Engineer: The target is a helix-turn-helix transcriptional regulator from Oceanospirillales, possibly just one domain of it.

Target sequence: MANLSYKAFRKKALEREDVQAAMEEKAEFFALRRELIRMRQEAGMTQEDIAQAIGTQKTSICRLESANSKTLPSLGMLKKYAEATGHKLNITSSPV

Starting 83-residue minibinder: SNKDTADAIEEILEEPDMNPEYGEDPQAFLALVQRVLKGNPEVSILDFVQMVYEIAGLDPEEVKDLSDDELSDRLLEVLFGNQ

Predicted starting complex, target first:
């Protein structure tokens, strides 16, 4: 019972529209970072390998893949990252 | 503001999804909260704890005169206390 208080709090917090809006704003960003990491790992590449292929610093790749980063990468950077890992960037949208 | 505080709440919720100990260990949770508030200087611990009280269905005025240490204790009591 006591060790479930955080879980109950989380559920109630997600019922607030302002928290939901913050989560939705970041959900695509989290999904993007997860996809970037997946592409690099499938290619068998390190962050340093990507940095060299793109012509940037390893720390820039680290920041791009970090859950704590609030920086939105440019479309050009995303395209270079995908190409370096042998992938093609595709963008789609869905109605809500 | 409430928007800034709600953003901080959301940021707190993200880490346990990737690292469950932050939602299970009170000291890990407090460290996470302190890190998030340090990165969001417009949000005080009072603002944060008052929103936690609202979400929990408690009266946020109960904590308005508490020190930072007392606010930290109340936060852990609400989320990890007896029940």
């Amino acid at each position: 019972m006591a060790n479930l208080s955080y879980k109950a709090f989380r559920k109630k917090a997600l019922e607030r529209e302002d928290v939901q809006a913050a989560m939705e704003e970041k959900a695509e960003f989290f999904a993007l970072r997860r996809e970037l990491i997946r592409m690099r790992q499938e290619a068998g590449m390190t962050q340093e390998d990507i940095a060299q292929a793109i012509g940037t610093q390893k720390t820039s790749i680290c920041r791009l893949e970090s859950a704590n980063s609030k920086t939105l990468p440019s479309l050009g950077m995303l395209k270079k990252y995908a190409e370096a890992t042998g992938h093609k960037l595709n963008i789609t949208s869905s109605p809500v | 503001s409430n928007k800034d505080t709600a953003d901080a709440i959301e940021e707190i919720l993200e880490e346990p999804d990737m690292n469950p100990e932050y939602g299970e260990d009170p000291q890990a949770f407090l460290a996470l909260v302190q890190r998030v508030l340090k990165g969001n200087p417009e949000v005080s611990i009072l603002d944060f704890v008052q929103m936690v009280y609202e979400i929990a269905g408690l009266d946020p005025e109960e904590v308005k005169d508490l020190s930072d240490d007392e606010l930290s204790d109340r936060l852990l009591e609400v989320l990890f206390g007896n029940q």

Where is the binding site?

Analyst: Mostly on the target's helices from Y6 to I37, plus loops near its N-terminus and around A67. Structures and outcomes alike come from computation, and nothing is measured in a lab. Each variant is compared with the reference, the best design so far.

Engineer: What does Q83→I do at the binder's C-terminus?

Analyst: Predicted binding stays about the same, so the start remains the reference. Neither side chain holds a lasting contact with the target from this loop.

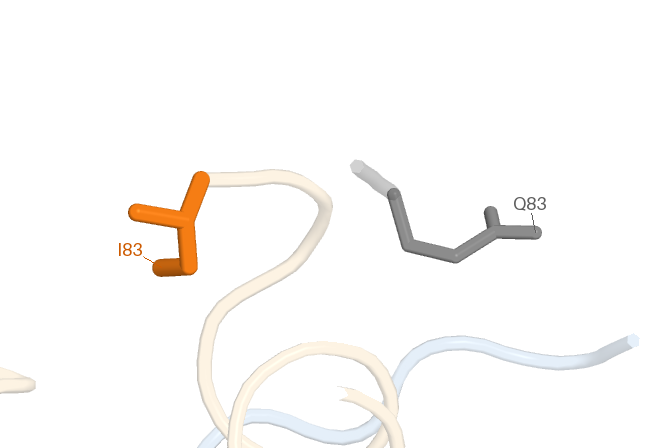
Q83→I, with the old side chain gray and the new orange; target residues, blue in close-ups, are too distant to appear. In every panel, a dashed line is a polar contact in that particular model; the text goes by what most predictions agree on, which may be fewer bonds.

Engineer: And D7→W, in helix 1?

Analyst: The calculation has no real preference, so aspartate stays. It only grazes target A22 and K26, whereas tryptophan rests against both and E25, with a backbone hydrogen bond to K26. Binder E14 loses contact with target F30, perhaps offsetting that.

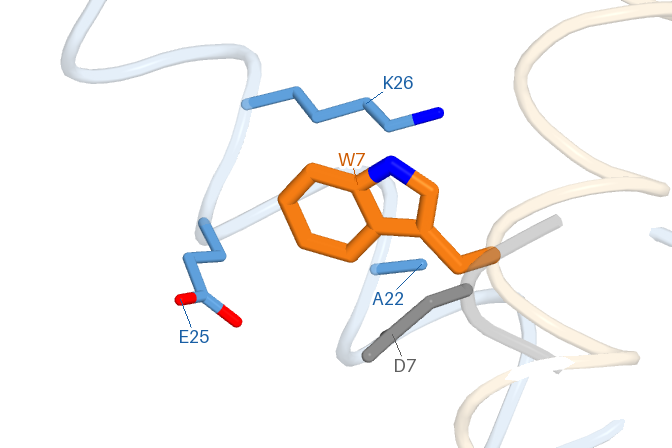
D7→W beside target A22, E25 and K26.

Engineer: How about V52→M, in helix 4?

Analyst: It is predicted to be neutral and is not kept. Either hydrophobic side chain lies against target F9, though the variant loses the contact between binder I9 and target V19.

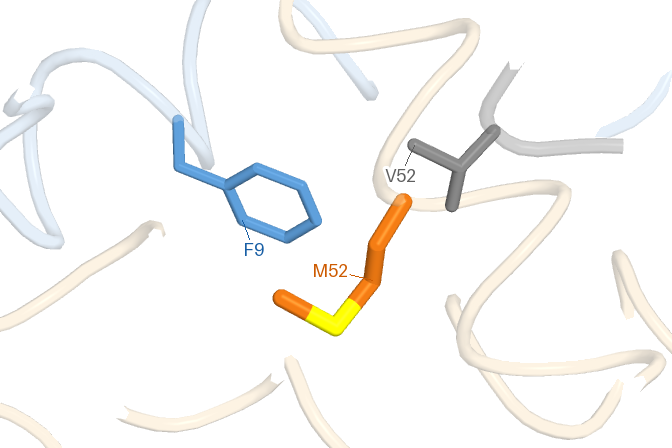
V52→M with target F9.

Engineer: What happens with P16→T, in helix 1?

Analyst: It is predicted to strengthen binding and becomes the reference. Both residues sit against target Y6, so the contacts don't explain the gain. Threonine may suit the helix better because, unlike proline, it has a backbone NH for hydrogen bonding.

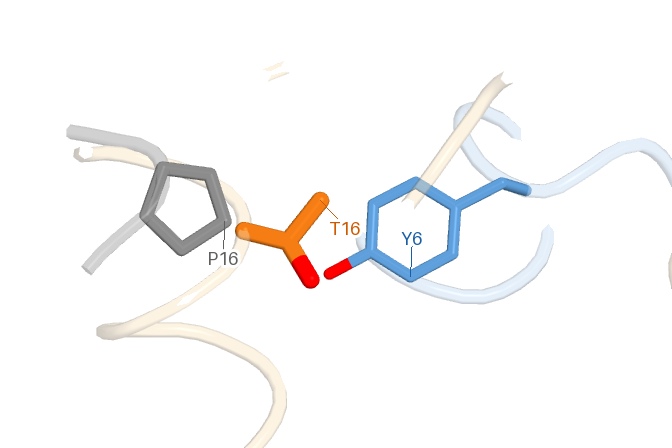
P16→T with target Y6.

Engineer: And I55→R, in helix 4?

Analyst: That is a large predicted loss, so isoleucine stays. It nestles among target F9, K12, A13 and R16. The variant cannot be placed reliably, leaving its contacts unknown, but a positive charge probably fits badly in a nonpolar patch bordered by lysine and arginine.

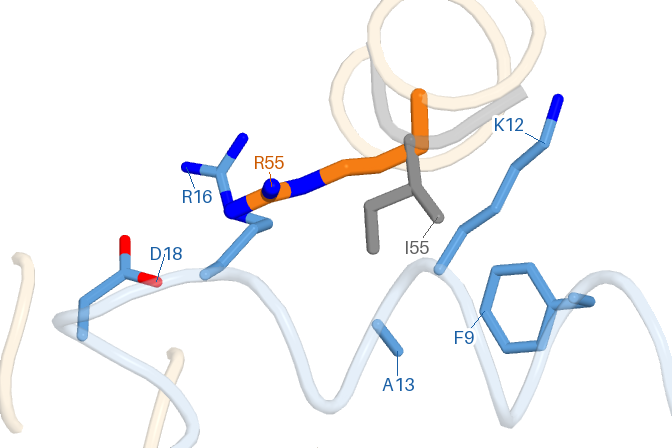
I55→R laid onto the reference's pose, with target F9, K12, A13, R16 and D18.

Engineer: What about E11→I, in helix 1?

Analyst: The calculation favors it, and it joins T16 in the reference. Glutamate, paired with target K70 at the start, by now only brushes target K26. Isoleucine contacts target A67 and N68, while binder E14 and E15 also reach A67, E15 hydrogen-bonding to its backbone. A nonpolar side chain may help this loop settle against the helix.

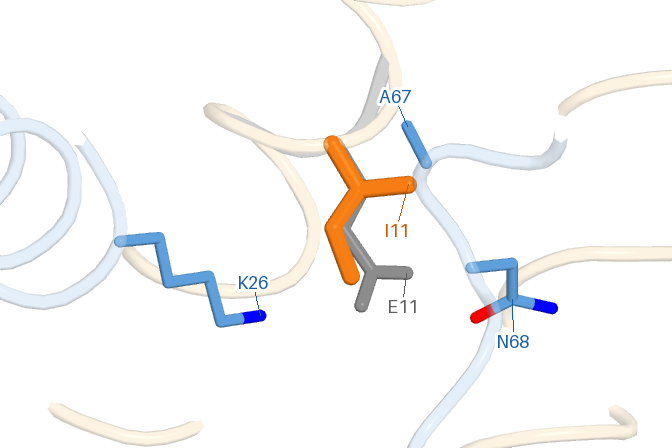
E11→I with target K26, A67 and N68.

Engineer: How does D7→E fare?

Analyst: It makes little predicted difference and is dropped. The longer glutamate turns a glancing contact with target K26 into packing and a salt bridge. As with tryptophan here, added contact brings no clear benefit.

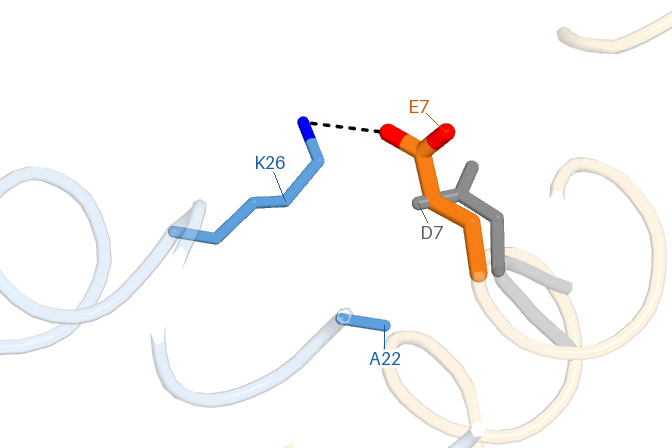
D7→E near target A22 and K26.

Engineer: And D17→W, in helix 1?

Analyst: Predicted binding is about level, so aspartate remains. Its salt bridges to target R10 and R34 give way to tryptophan packing on the same arginines, and nearby contacts rearrange. Aromatic rings pair well with arginine, which may compensate for the lost charge.

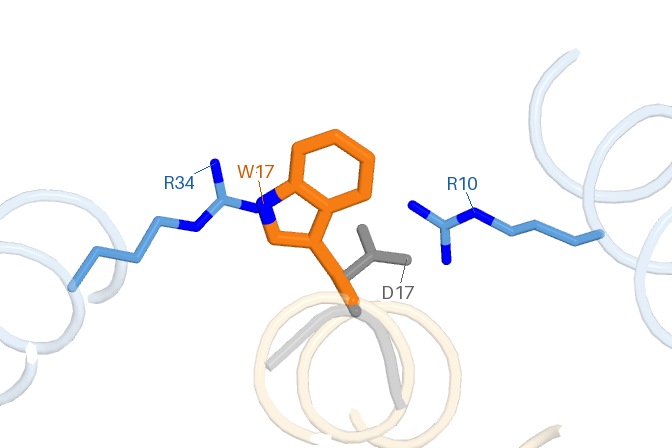
D17→W with target R10 and R34.

Engineer: What does K3→R do, early in helix 1?

Analyst: The calculation treats it as a tie, and lysine stays. Both carry a positive charge and form a salt bridge with target E25.

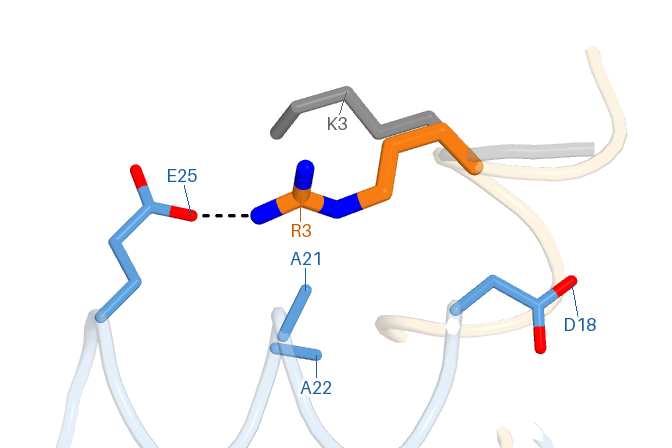
K3→R near target D18, A21, A22 and E25.

Engineer: How about G23→P, in helix 2?

Analyst: No appreciable change is predicted, so the reference stands. Proline presses against target Y6, which glycine hardly reaches. That tyrosine also gains a hydrogen bond from binder T16 but loses binder L13, possibly an even trade.

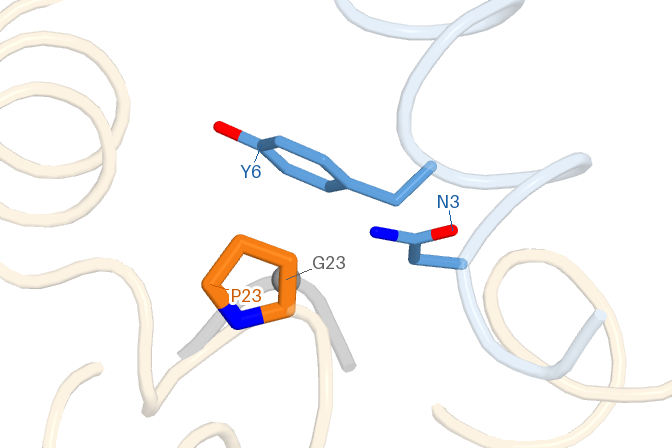
G23→P with target N3 and Y6.

Engineer: And E14→L, in helix 1?

Analyst: It is predicted to weaken binding and is rejected. Leucine keeps glutamate's contacts with target F30 and A67 but cannot form its salt bridges to target R33 and R34. Binder E15 and D17 also lose their bridges to R33 and R34 respectively, suggesting that E14 supports a wider charge network.

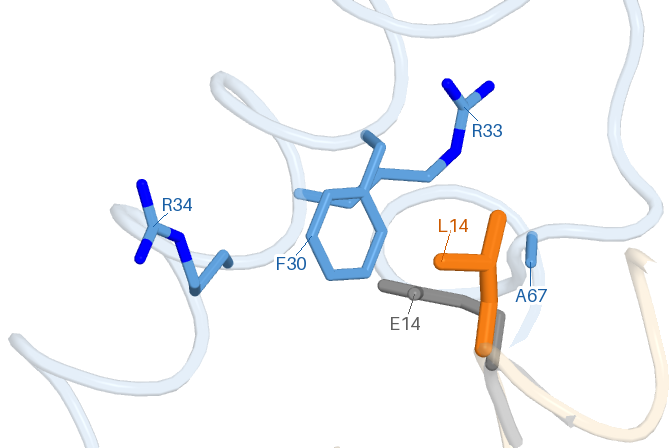
E14→L among target F30, R33, R34 and A67.

Engineer: What about A6→Y, in the same helix?

Analyst: The calculation disfavors it, so alanine stays. Alanine fits against target D18 and V19. The new tyrosine hydrogen-bonds to target R16 and D18 but gives up V19. Despite some new contacts elsewhere, binder L13 loses target Y6 and binder M51 loses target R16, so the bulky ring may disturb the fit.

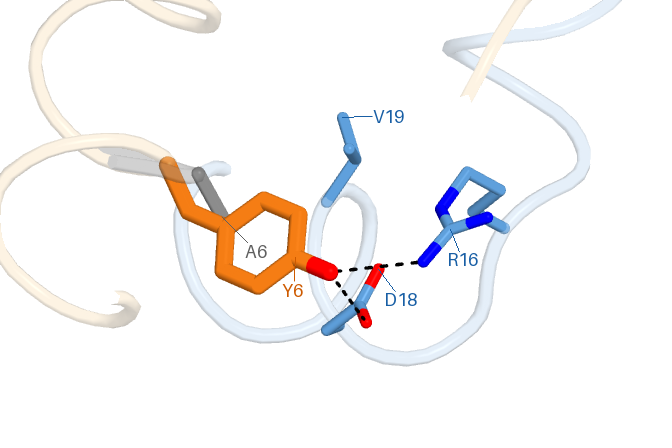
A6→Y with target R16, D18 and V19.

Engineer: What comes of G81→N, in the C-terminal loop?

Analyst: Binding is expected to be much the same, and glycine is retained. Asparagine turns a faint touch on target N3 into fuller contact, perhaps too peripheral to matter.

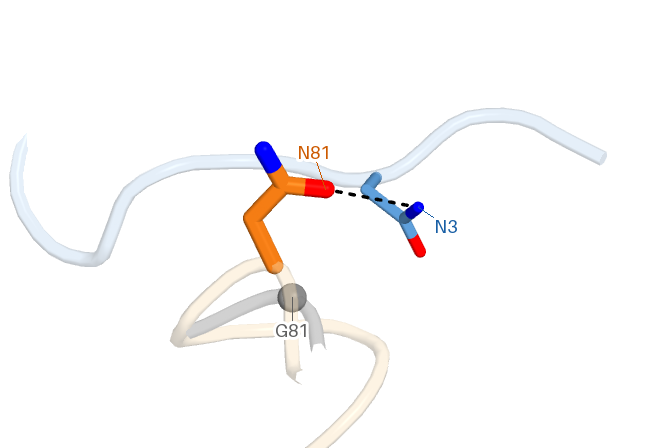
G81→N beside target N3.

Engineer: And V78→I, in helix 6?

Analyst: It is neither favored nor disfavored, so valine remains. Isoleucine adds contact with target M1, but both make the same backbone-to-backbone hydrogen bond with target L4, which involves no side-chain atoms.

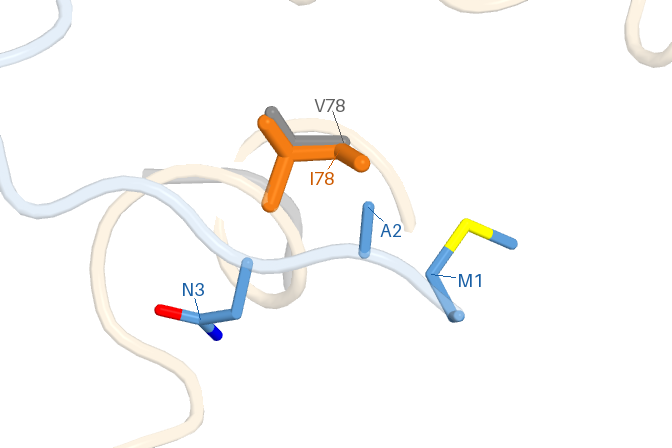
V78→I near target M1, A2 and N3.

Engineer: How does E10→A fare, in helix 1?

Analyst: It gives a large predicted gain and enters the reference. Alanine keeps glutamate's contacts with target A22 and M23 but no longer reaches F30. Binder D7 and I11 now meet target K26, and binder I9 meets target V19, although binder M18 leaves target R33. A small, helix-friendly residue probably lets the helix seat more snugly without burying a charge.

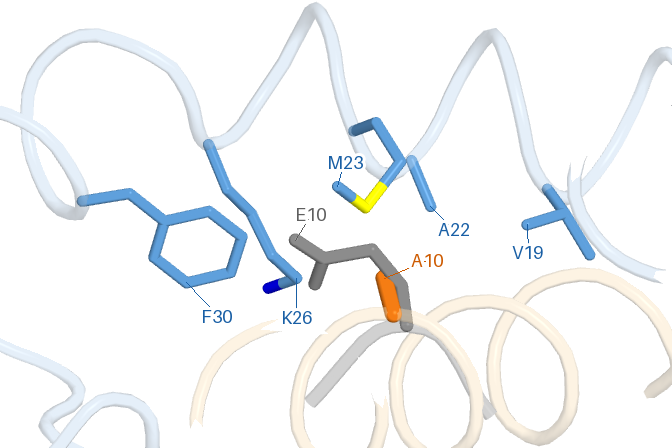
E10→A with target V19, A22, M23, K26 and F30.

Engineer: What about L13→I, also in helix 1?

Analyst: The prediction hardly moves, so leucine stays. Isoleucine preserves the contacts with target R10 and L14 but loses target Y6, apparently at little cost.

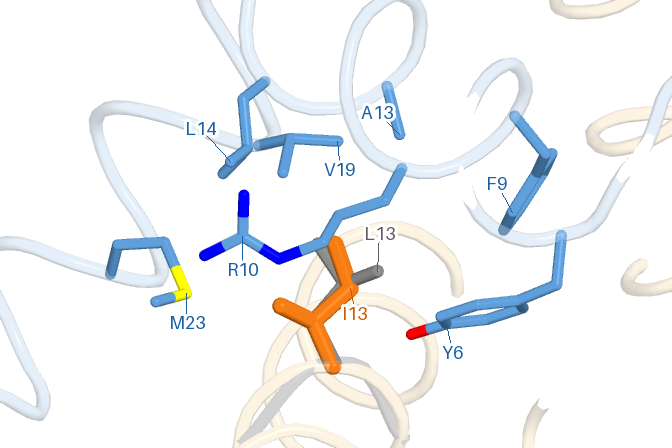
L13→I amid target Y6, F9, R10, A13, L14, V19 and M23.

Engineer: Which design comes out best overall?

Analyst: The one carrying P16→T + E11→I + E10→A. It is predicted to bind far better than the start, with a confidently modelled interface.

Final sequence: SNKDTADAIAIILEETDMNPEYGEDPQAFLALVQRVLKGNPEVSILDFVQMVYEIAGLDPEEVKDLSDDELSDRLLEVLFGNQ

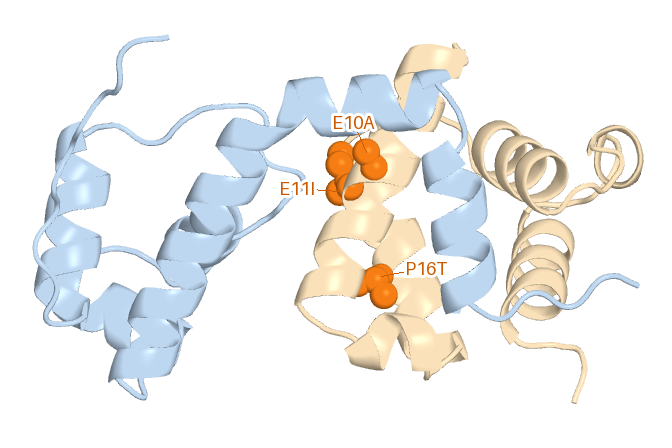
The whole final complex, with the target pale blue, the binder pale orange and side chains that differ from the start as orange spheres.

Engineer: So what does this target want from a binder?

Analyst: The predictions favor a helix 1 that is nonpolar where it fits closely and acidic where it faces arginines. That means small residues at binder positions 6 and 10, against target D18, V19, A22 and M23. Position 11 favors isoleucine beside the target's A67 loop, while 13 accepts leucine or isoleucine against target R10 and L14. At 16, threonine is preferred to proline beside target Y6. Binder E14, E15 and D17 complement target R10, R33 and R34, though 17 also tolerates tryptophan.

Beyond that helix, hydrophobic binder V52, I55 and L79 gather around target F9, binder F29 meets target Y6, and binder E54 pairs with target R16. Of these binder positions, only 52 and 55 are probed by swaps.

The predictions argue against arginine at binder position 55, glutamate at 10 or 11, tyrosine at 6, and trading the acid at 14 for leucine. Extra contact at 7, 23, 78 or 81 brings no clear computed gain, so matching size and charge within the interface appears to matter more than enlarging it.